# Substitutions in a minibinder against a SirA-like protein

The target is a bacterial SirA-like protein.

Target sequence: MNSRSEPNAKFDGGETGCGELLLDLLLFMRQQPADAVVEVRALDAGAPLEIPAWCRLTKHELISMDHPLYIIKKPDQNGNSNE

Starting binder: SEEVKQEIKELIENFSERAKRLFIKFLRKNAGEEIADGITEDNIDLENLSESSLAEILRYLVYFNDALKKVPEDASDETIEEAADKAFELFENQ

In silico complex, binder last:
């Protein structure tokens, strides 16, 4: 079974928006192991702009975006998401 | 929480010296002196900030970094500041 095609965890931001969404995601991803693939659900209308920008800031890889669902990958210990 | 403060401090410190200075100016302009007071080029003190203030700083980091990624590497300070203002308006007017 290829673990890269299935998420290691799911984050449900619900209708949370703006800074709360991004901060909650930051804390959630901090708890994940390196290279974790996470499915993010974010209903907030701003998420299509905010989630990709958050990924660029935090060096996470945005694997796919299909609002309200996003697949992101946590960087490894060296900050590389494409090890 | 302490984990959030550490993450935010690292995000700010990962900027170049120039980007950090411009971000602090952007933060002071948009979040106000009370949030930005402990944040200087030499010292990033987040100890007394509420979780809502930390969320606001993170949001502004996202806006600023997005703007920085959209300008040429040789952009002037003024061009970067204009891009950051545009990002602020774009994200805030969702």
């Amino acid at each position: 079974m290829n673990s890269r095609s299935e998420p290691n965890a799911k984050f449900d931001g619900g209708e949370t928006g703006c800074g709360e969404l991004l901060l909650d995601l930051l804390l959630f991803m901090r708890q994940q192991p390196a290279d974790a693939v996470v499915e993010v659900r974010a209903l907030d209308a701003g998420a299509p702009l905010e989630i990709p920008a958050w990924c660029r800031l935090t060096k996470h890889e945005l694997i796919s975006m299909d609002h309200p669902l996003y697949i992101i990958k946590k960087p490894d210990q060296n900050g590389n998401s494409n090890e | 929480s302490e984990e959030v403060k550490q993450e935010i401090k690292e995000l700010i410190e990962n900027f170049s010296e120039r980007a950090k200075r411009l971000f602090i100016k952007f933060l002071r302009k948009n979040a106000g002196e009370e949030i930005a007071d402990g944040i200087t080029e030499d010292n990033i003190d987040l100890e007394n900030l509420s979780e809502s203030s930390l969320a606001e700083i993170l949001r502004y980091l996202v806006y600023f970094n997005d703007a920085l990624k959209k300008v040429p590497e040789d952009a002037s300070d003024e061009t970067i500041e204009e891009a950051a203002d545009k990002a602020f308006e774009l994200f805030e007017n969702q």

All structures and binding changes here are computed predictions, and none is a laboratory measurement.

## 1. E56D + D66E

What happens when two acids in binder helix 4 trade lengths?

Result: The mutant is predicted to strengthen binding and becomes the template, the design on which further substitutions are made. E66 keeps the salt bridge to target R56 and also reaches target A53. Binder K69 now meets target R56, while binder V62 loses target L22 and W54. Position 56 makes no lasting contact, so the longer acid at 66 is the likelier cause, though it is not tested alone.

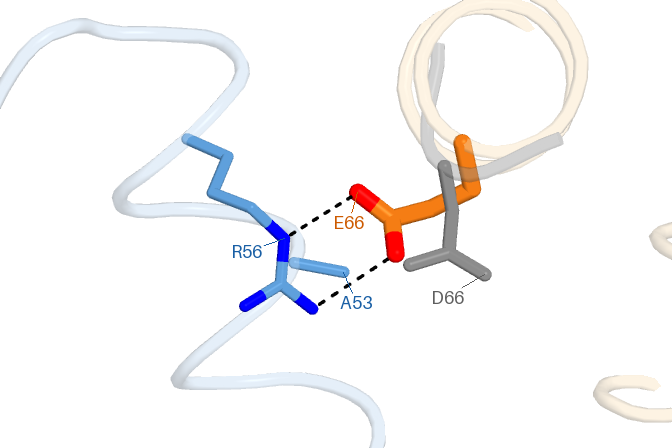
D66E beside target A53 and R56, with the old side chain gray, the new one orange and target residues blue. Dashes in these pictures mark polar contacts in a single prediction; the description keeps to bonds found in a majority of the models.

## 2. E7L + E51I

How do hydrophobic replacements for glutamates in helices 1 and 4 fare?

Result: Predicted binding is about unchanged, and the template stays. L7 still lies against target L26 and R30 but cannot form the salt bridge to R30, suggesting that packing can suffice here. I51, like the glutamate, only grazes target L23.

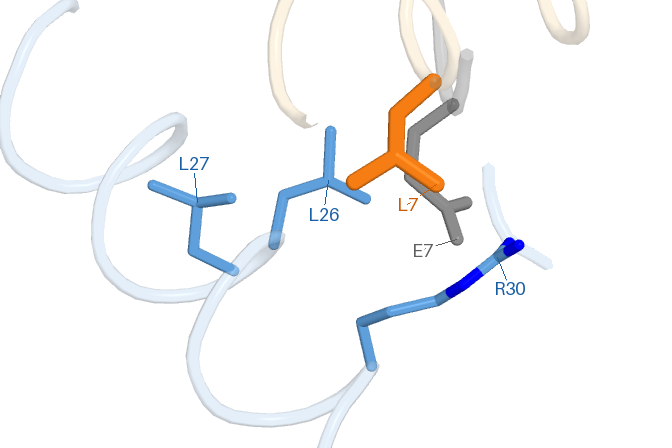
E7L with target L26, L27 and R30.

## 3. E7L + E51Q

What if L7 is paired with a polar residue at 51?

Result: This is computed to be roughly neutral too. L7 again keeps the packing without the salt bridge, and binder E3 picks up target L27. Q51 stays at the fringe of target L23, where polarity seems to matter little.

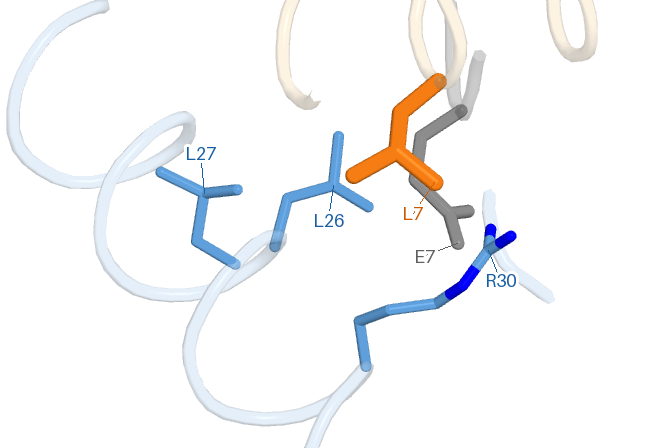
E7L near target L26, L27 and R30.

## 4. N14G + K69E

What follows from a glycine in helix 1 and a charge reversal in helix 4?

Result: No real change in binding is predicted. Position 14 has no persistent target contact either way. E69 gives up the lysine's contact with target R56 and, despite its complementary charge, forms no stable salt bridge.

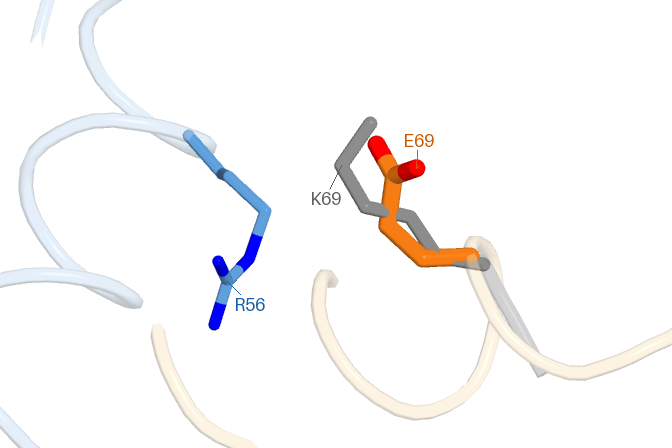
K69E with target R56.

## 5. A55N + Q94N

How does the binder take asparagines in helix 4 and at its C-terminus?

Result: The pair is computed to be unfavorable. N55 retains alanine's contacts with target G19 and L23, adds E20 and hydrogen-bonds to the G19 backbone. The shorter N94 only brushes target L49, where glutamine packs. Looser terminal packing or the cost of burying an amide at 55 may outweigh the new bond.

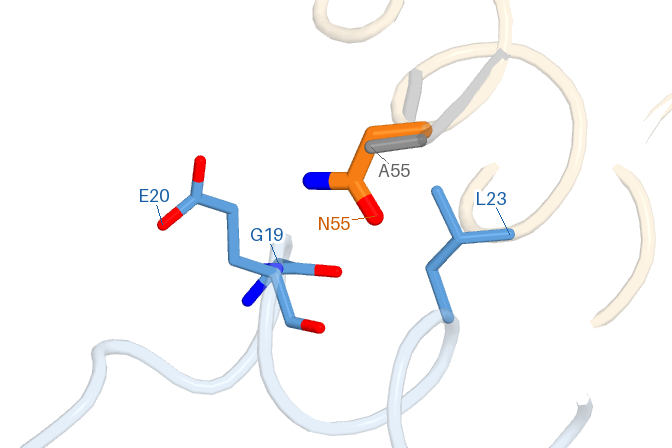
A55N with target G19, E20 and L23.

## 6. E66D + Q94N

What does shortening both positions by one carbon do?

Result: It is predicted to weaken binding. D66 holds the salt bridge to target R56 but loses A53, while N94 still rests on target L49. Q94N appears in two unfavorable mutants, which casts suspicion on it without isolating it.

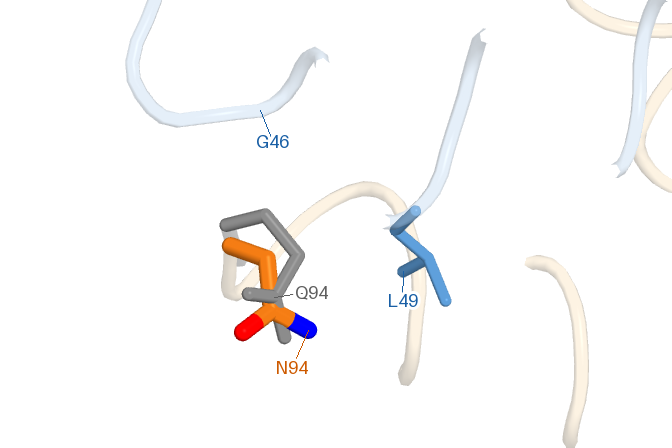
Q94N with target G46 and L49.

## 7. E51F + V62K

What comes of an aromatic ring and a lysine in helix 4?

Result: The mutant is computed to be strongly unfavorable, and no reliable pose emerges. In the template, V62 sits against target A53, so lysine may force a charge into a nonpolar spot. Position 51 has accepted other residues, but the bulky phenylalanine could contribute.

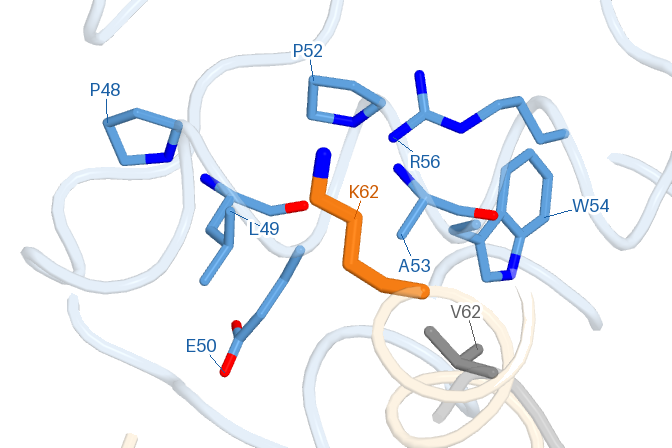
V62K laid onto the template's pose, near target L49, E50, A53, W54 and R56.

## 8. E7K + N65I

What about lysine in helix 1 with isoleucine in helix 4?

Result: Binding is predicted to weaken sharply, with no trustworthy pose to inspect. K7 would put a positive charge where glutamate pairs with target R30, and repulsion could explain why this mutant differs from those with L7. Branched I65 might also fit poorly where asparagine meets target L57.

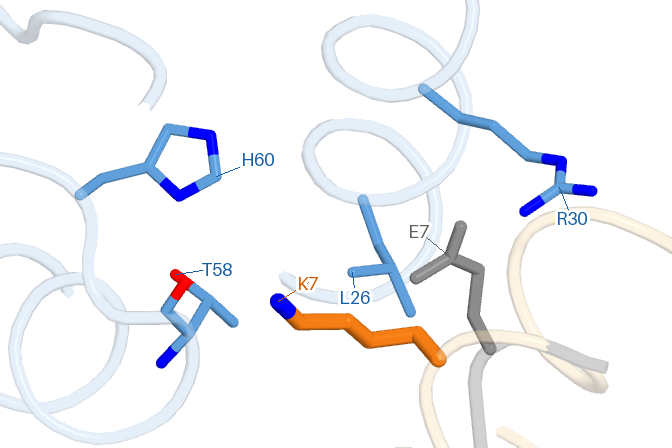
E7K laid onto the template's pose, with target L26, R30, T58 and H60.

## 9. R59S + E66D

How do two shorter side chains in helix 4 compare?

Result: Predicted binding holds about level. S59 trades arginine's packing on target C18 and G19 for a hydrogen bond to the G19 backbone. D66 keeps its salt bridge but loses target A53. Binder K69 leaves target R56, while binder V62 regains target L22 and W54. These changes may offset one another.

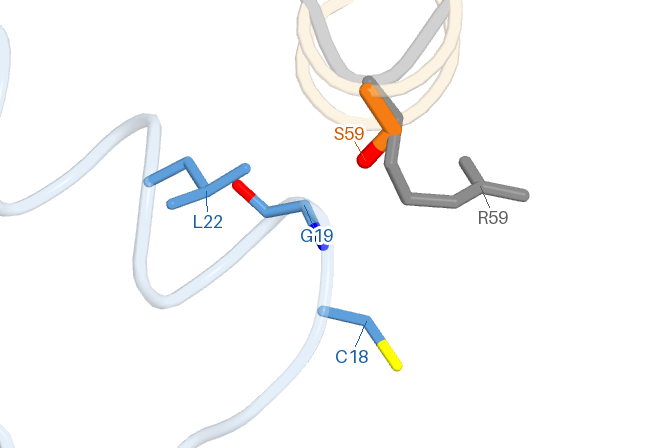
R59S with target C18, G19 and L22.

## 10. I8L + N65D

What is the effect of a leucine in helix 1 and an acid in helix 4?

Result: The computed effect is unfavorable. L8 gains only a glancing contact with target L26, and binder Q94 loses target L49. D65 lies on target L57 as asparagine does, but a charge against leucine may be costly to shed water from.

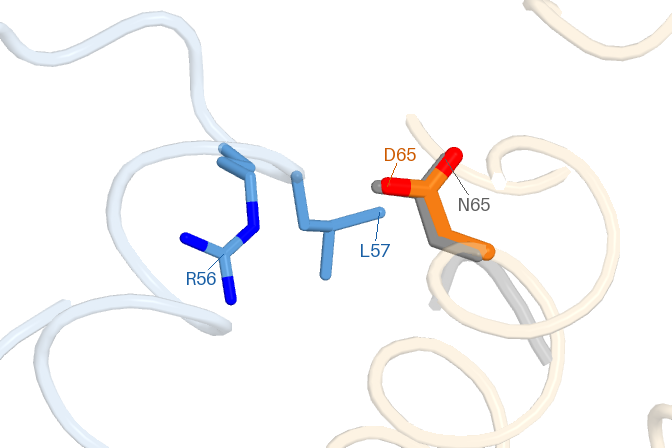
N65D with target R56 and L57.

## 11. V4G + L61N

What happens when helices 1 and 4 each give up a hydrophobic side chain?

Result: The change is computed to be about neutral. G4 hardly reaches target L23 and L27, which valine packs against, and N61 keeps leucine's contact with target L57. Neither position seems to demand a large nonpolar group.

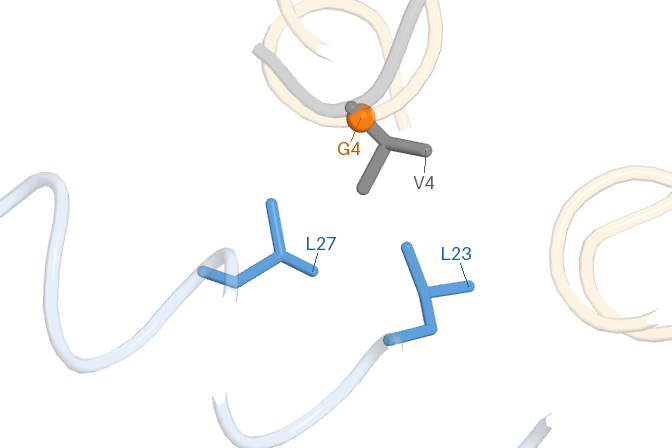
V4G with target L23 and L27.

## 12. L11Y + F91W

How do larger aromatic residues fare in helices 1 and 5?

Result: Weaker binding is predicted. Y11 adds target L26 to its contacts with L57 and T58, while binder E7 loses target L26 and binder V62 gains target L57. W91 covers target L49, E50 and A53, just as phenylalanine does. The added bulk may displace neighbors without improving the fit.

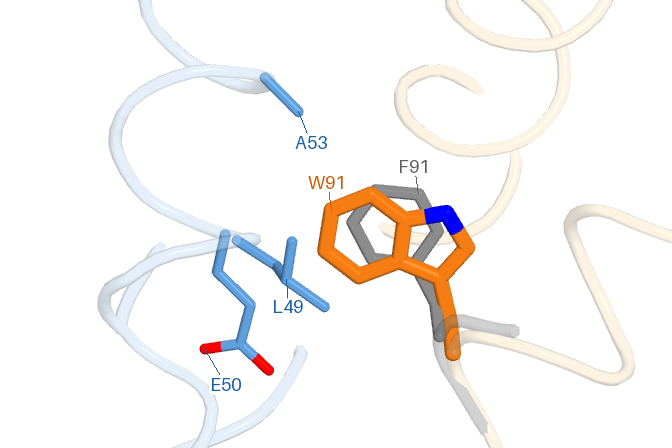
F91W with target L49, E50 and A53.

## 13. E51S + K69E

What if helix 4 loses a glutamate at one site and gains one at another?

Result: Binding is predicted to stay much the same. S51 skims target L23, and E69 again drops the contact with target R56. Both positions appear peripheral.

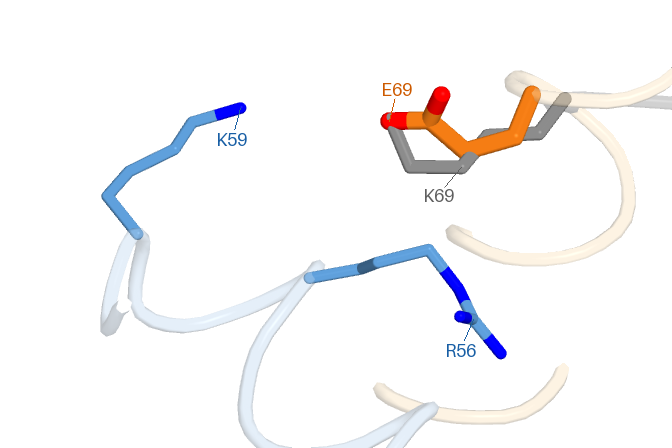
K69E with target R56 and K59.

## 14. L58N + R59Y

What do an amide and a ring do side by side in helix 4?

Result: They are computed to be highly unfavorable, leaving no dependable pose. The template's L58 nestles among target L22, L23 and L26, a hydrophobic patch that asparagine probably suits poorly. Y59, replacing arginine beside target C18 and G19, may share the blame.

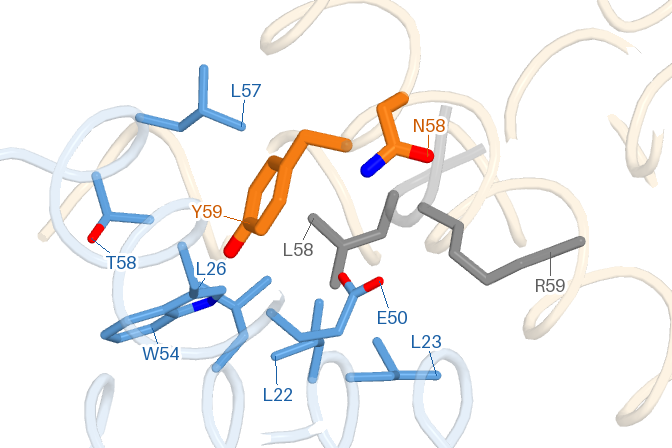
R59Y and L58N with target L22, L23, L26, E50, W54, L57 and T58.

## 15. V4A + A87E

What follows from alanine in helix 1 and glutamate in helix 5?

Result: The mutant is predicted to strengthen binding and becomes the new template. A4 keeps valine's contacts with target L23 and L27, and position 87 has no lasting target contact before or after. The contacts do not explain the gain, though both new residues generally favor helices.

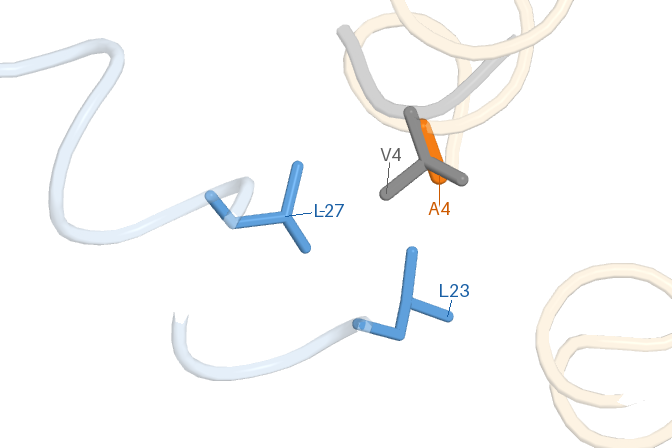
V4A with target L23 and L27.

## 16. R59F + L61Q

What if helix 4 takes a phenylalanine and a glutamine?

Result: This is computed to be unfavorable. F59 keeps target C18 and G19 and adds E50, while Q61 stays on target L57. Since the mutant with N61 is about neutral, polarity at 61 is an incomplete explanation. Replacing arginine with a ring near acidic target E50 may be the cost.

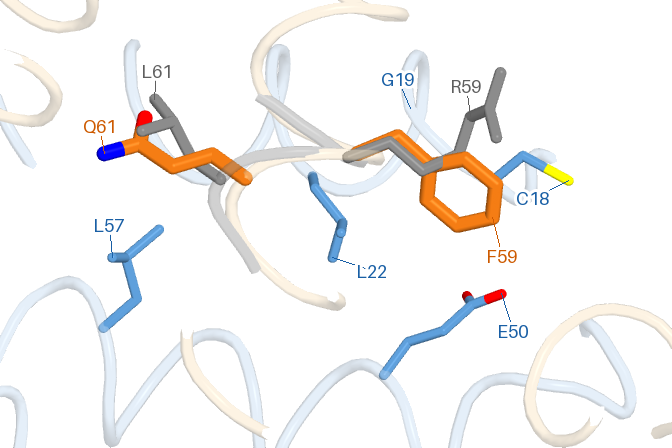
R59F and L61Q with target C18, G19, L22, E50 and L57.

## 17. L58W + V62L

How does helix 4 fare with two larger hydrophobic residues?

Result: Binding is predicted to weaken greatly. W58 retains target L22, L23 and L26, adds W54, L57 and T58, and hydrogen-bonds to the L22 backbone. L62 touches target W54 as well as A53. The extra contacts may reflect crowding rather than a better fit.

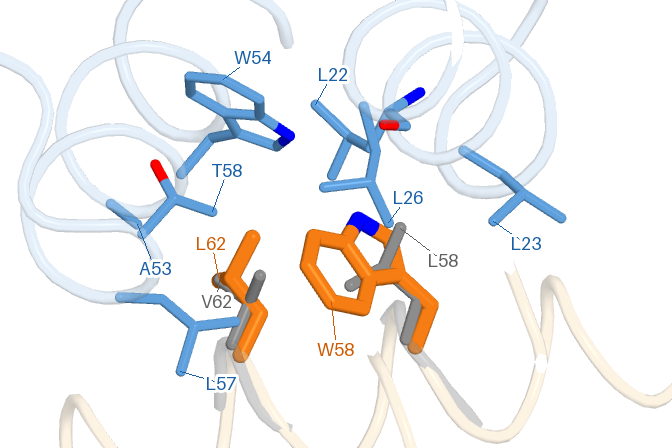
L58W and V62L with target L22, L23, L26, A53, W54, L57 and T58.

## What the predictions favor

The best design is mutant 15, carrying V4A + E56D + D66E + A87E. It has a confidently modelled interface and is predicted to bind more strongly than the starting binder.

Final binder: SEEAKQEIKELIENFSERAKRLFIKFLRKNAGEEIADGITEDNIDLENLSESSLADILRYLVYFNEALKKVPEDASDETIEEAADKEFELFENQ

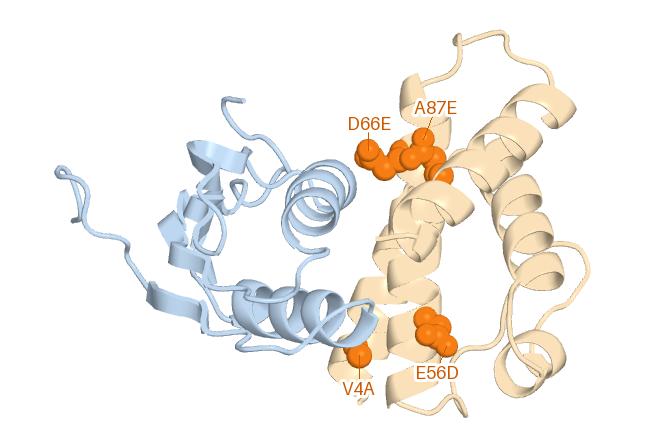
The final complex, with the target pale blue, the binder pale orange and side chains that differ from the start as orange spheres.

Because every substitution comes paired, preferences at single positions are inferences. The predictions favor modestly sized nonpolar residues at the center: binder L58 on target L22, L23 and L26, V62 on target A53, and L11 on target L57 and T58. Binder A4 and A55 offer small side chains to target L23, while L61 and uncharged N65 cover target L57. Binder L90, F91 and Q94 gather around target L49.

At the edges, the predictions favor glutamate at binder 66 to pair with target R56, and glutamate or leucine at 7 beside target R30. Binder 59 accepts arginine or serine, and 51 and 69 tolerate some variation.

They disfavor mutants with lysine at binder 7 or 62, asparagine or tryptophan at 58, rings at 59, aspartate or isoleucine at 65, larger aromatics at 11 and 91, or asparagine at 55 or 94. Added contacts alone do not ensure stronger predicted binding.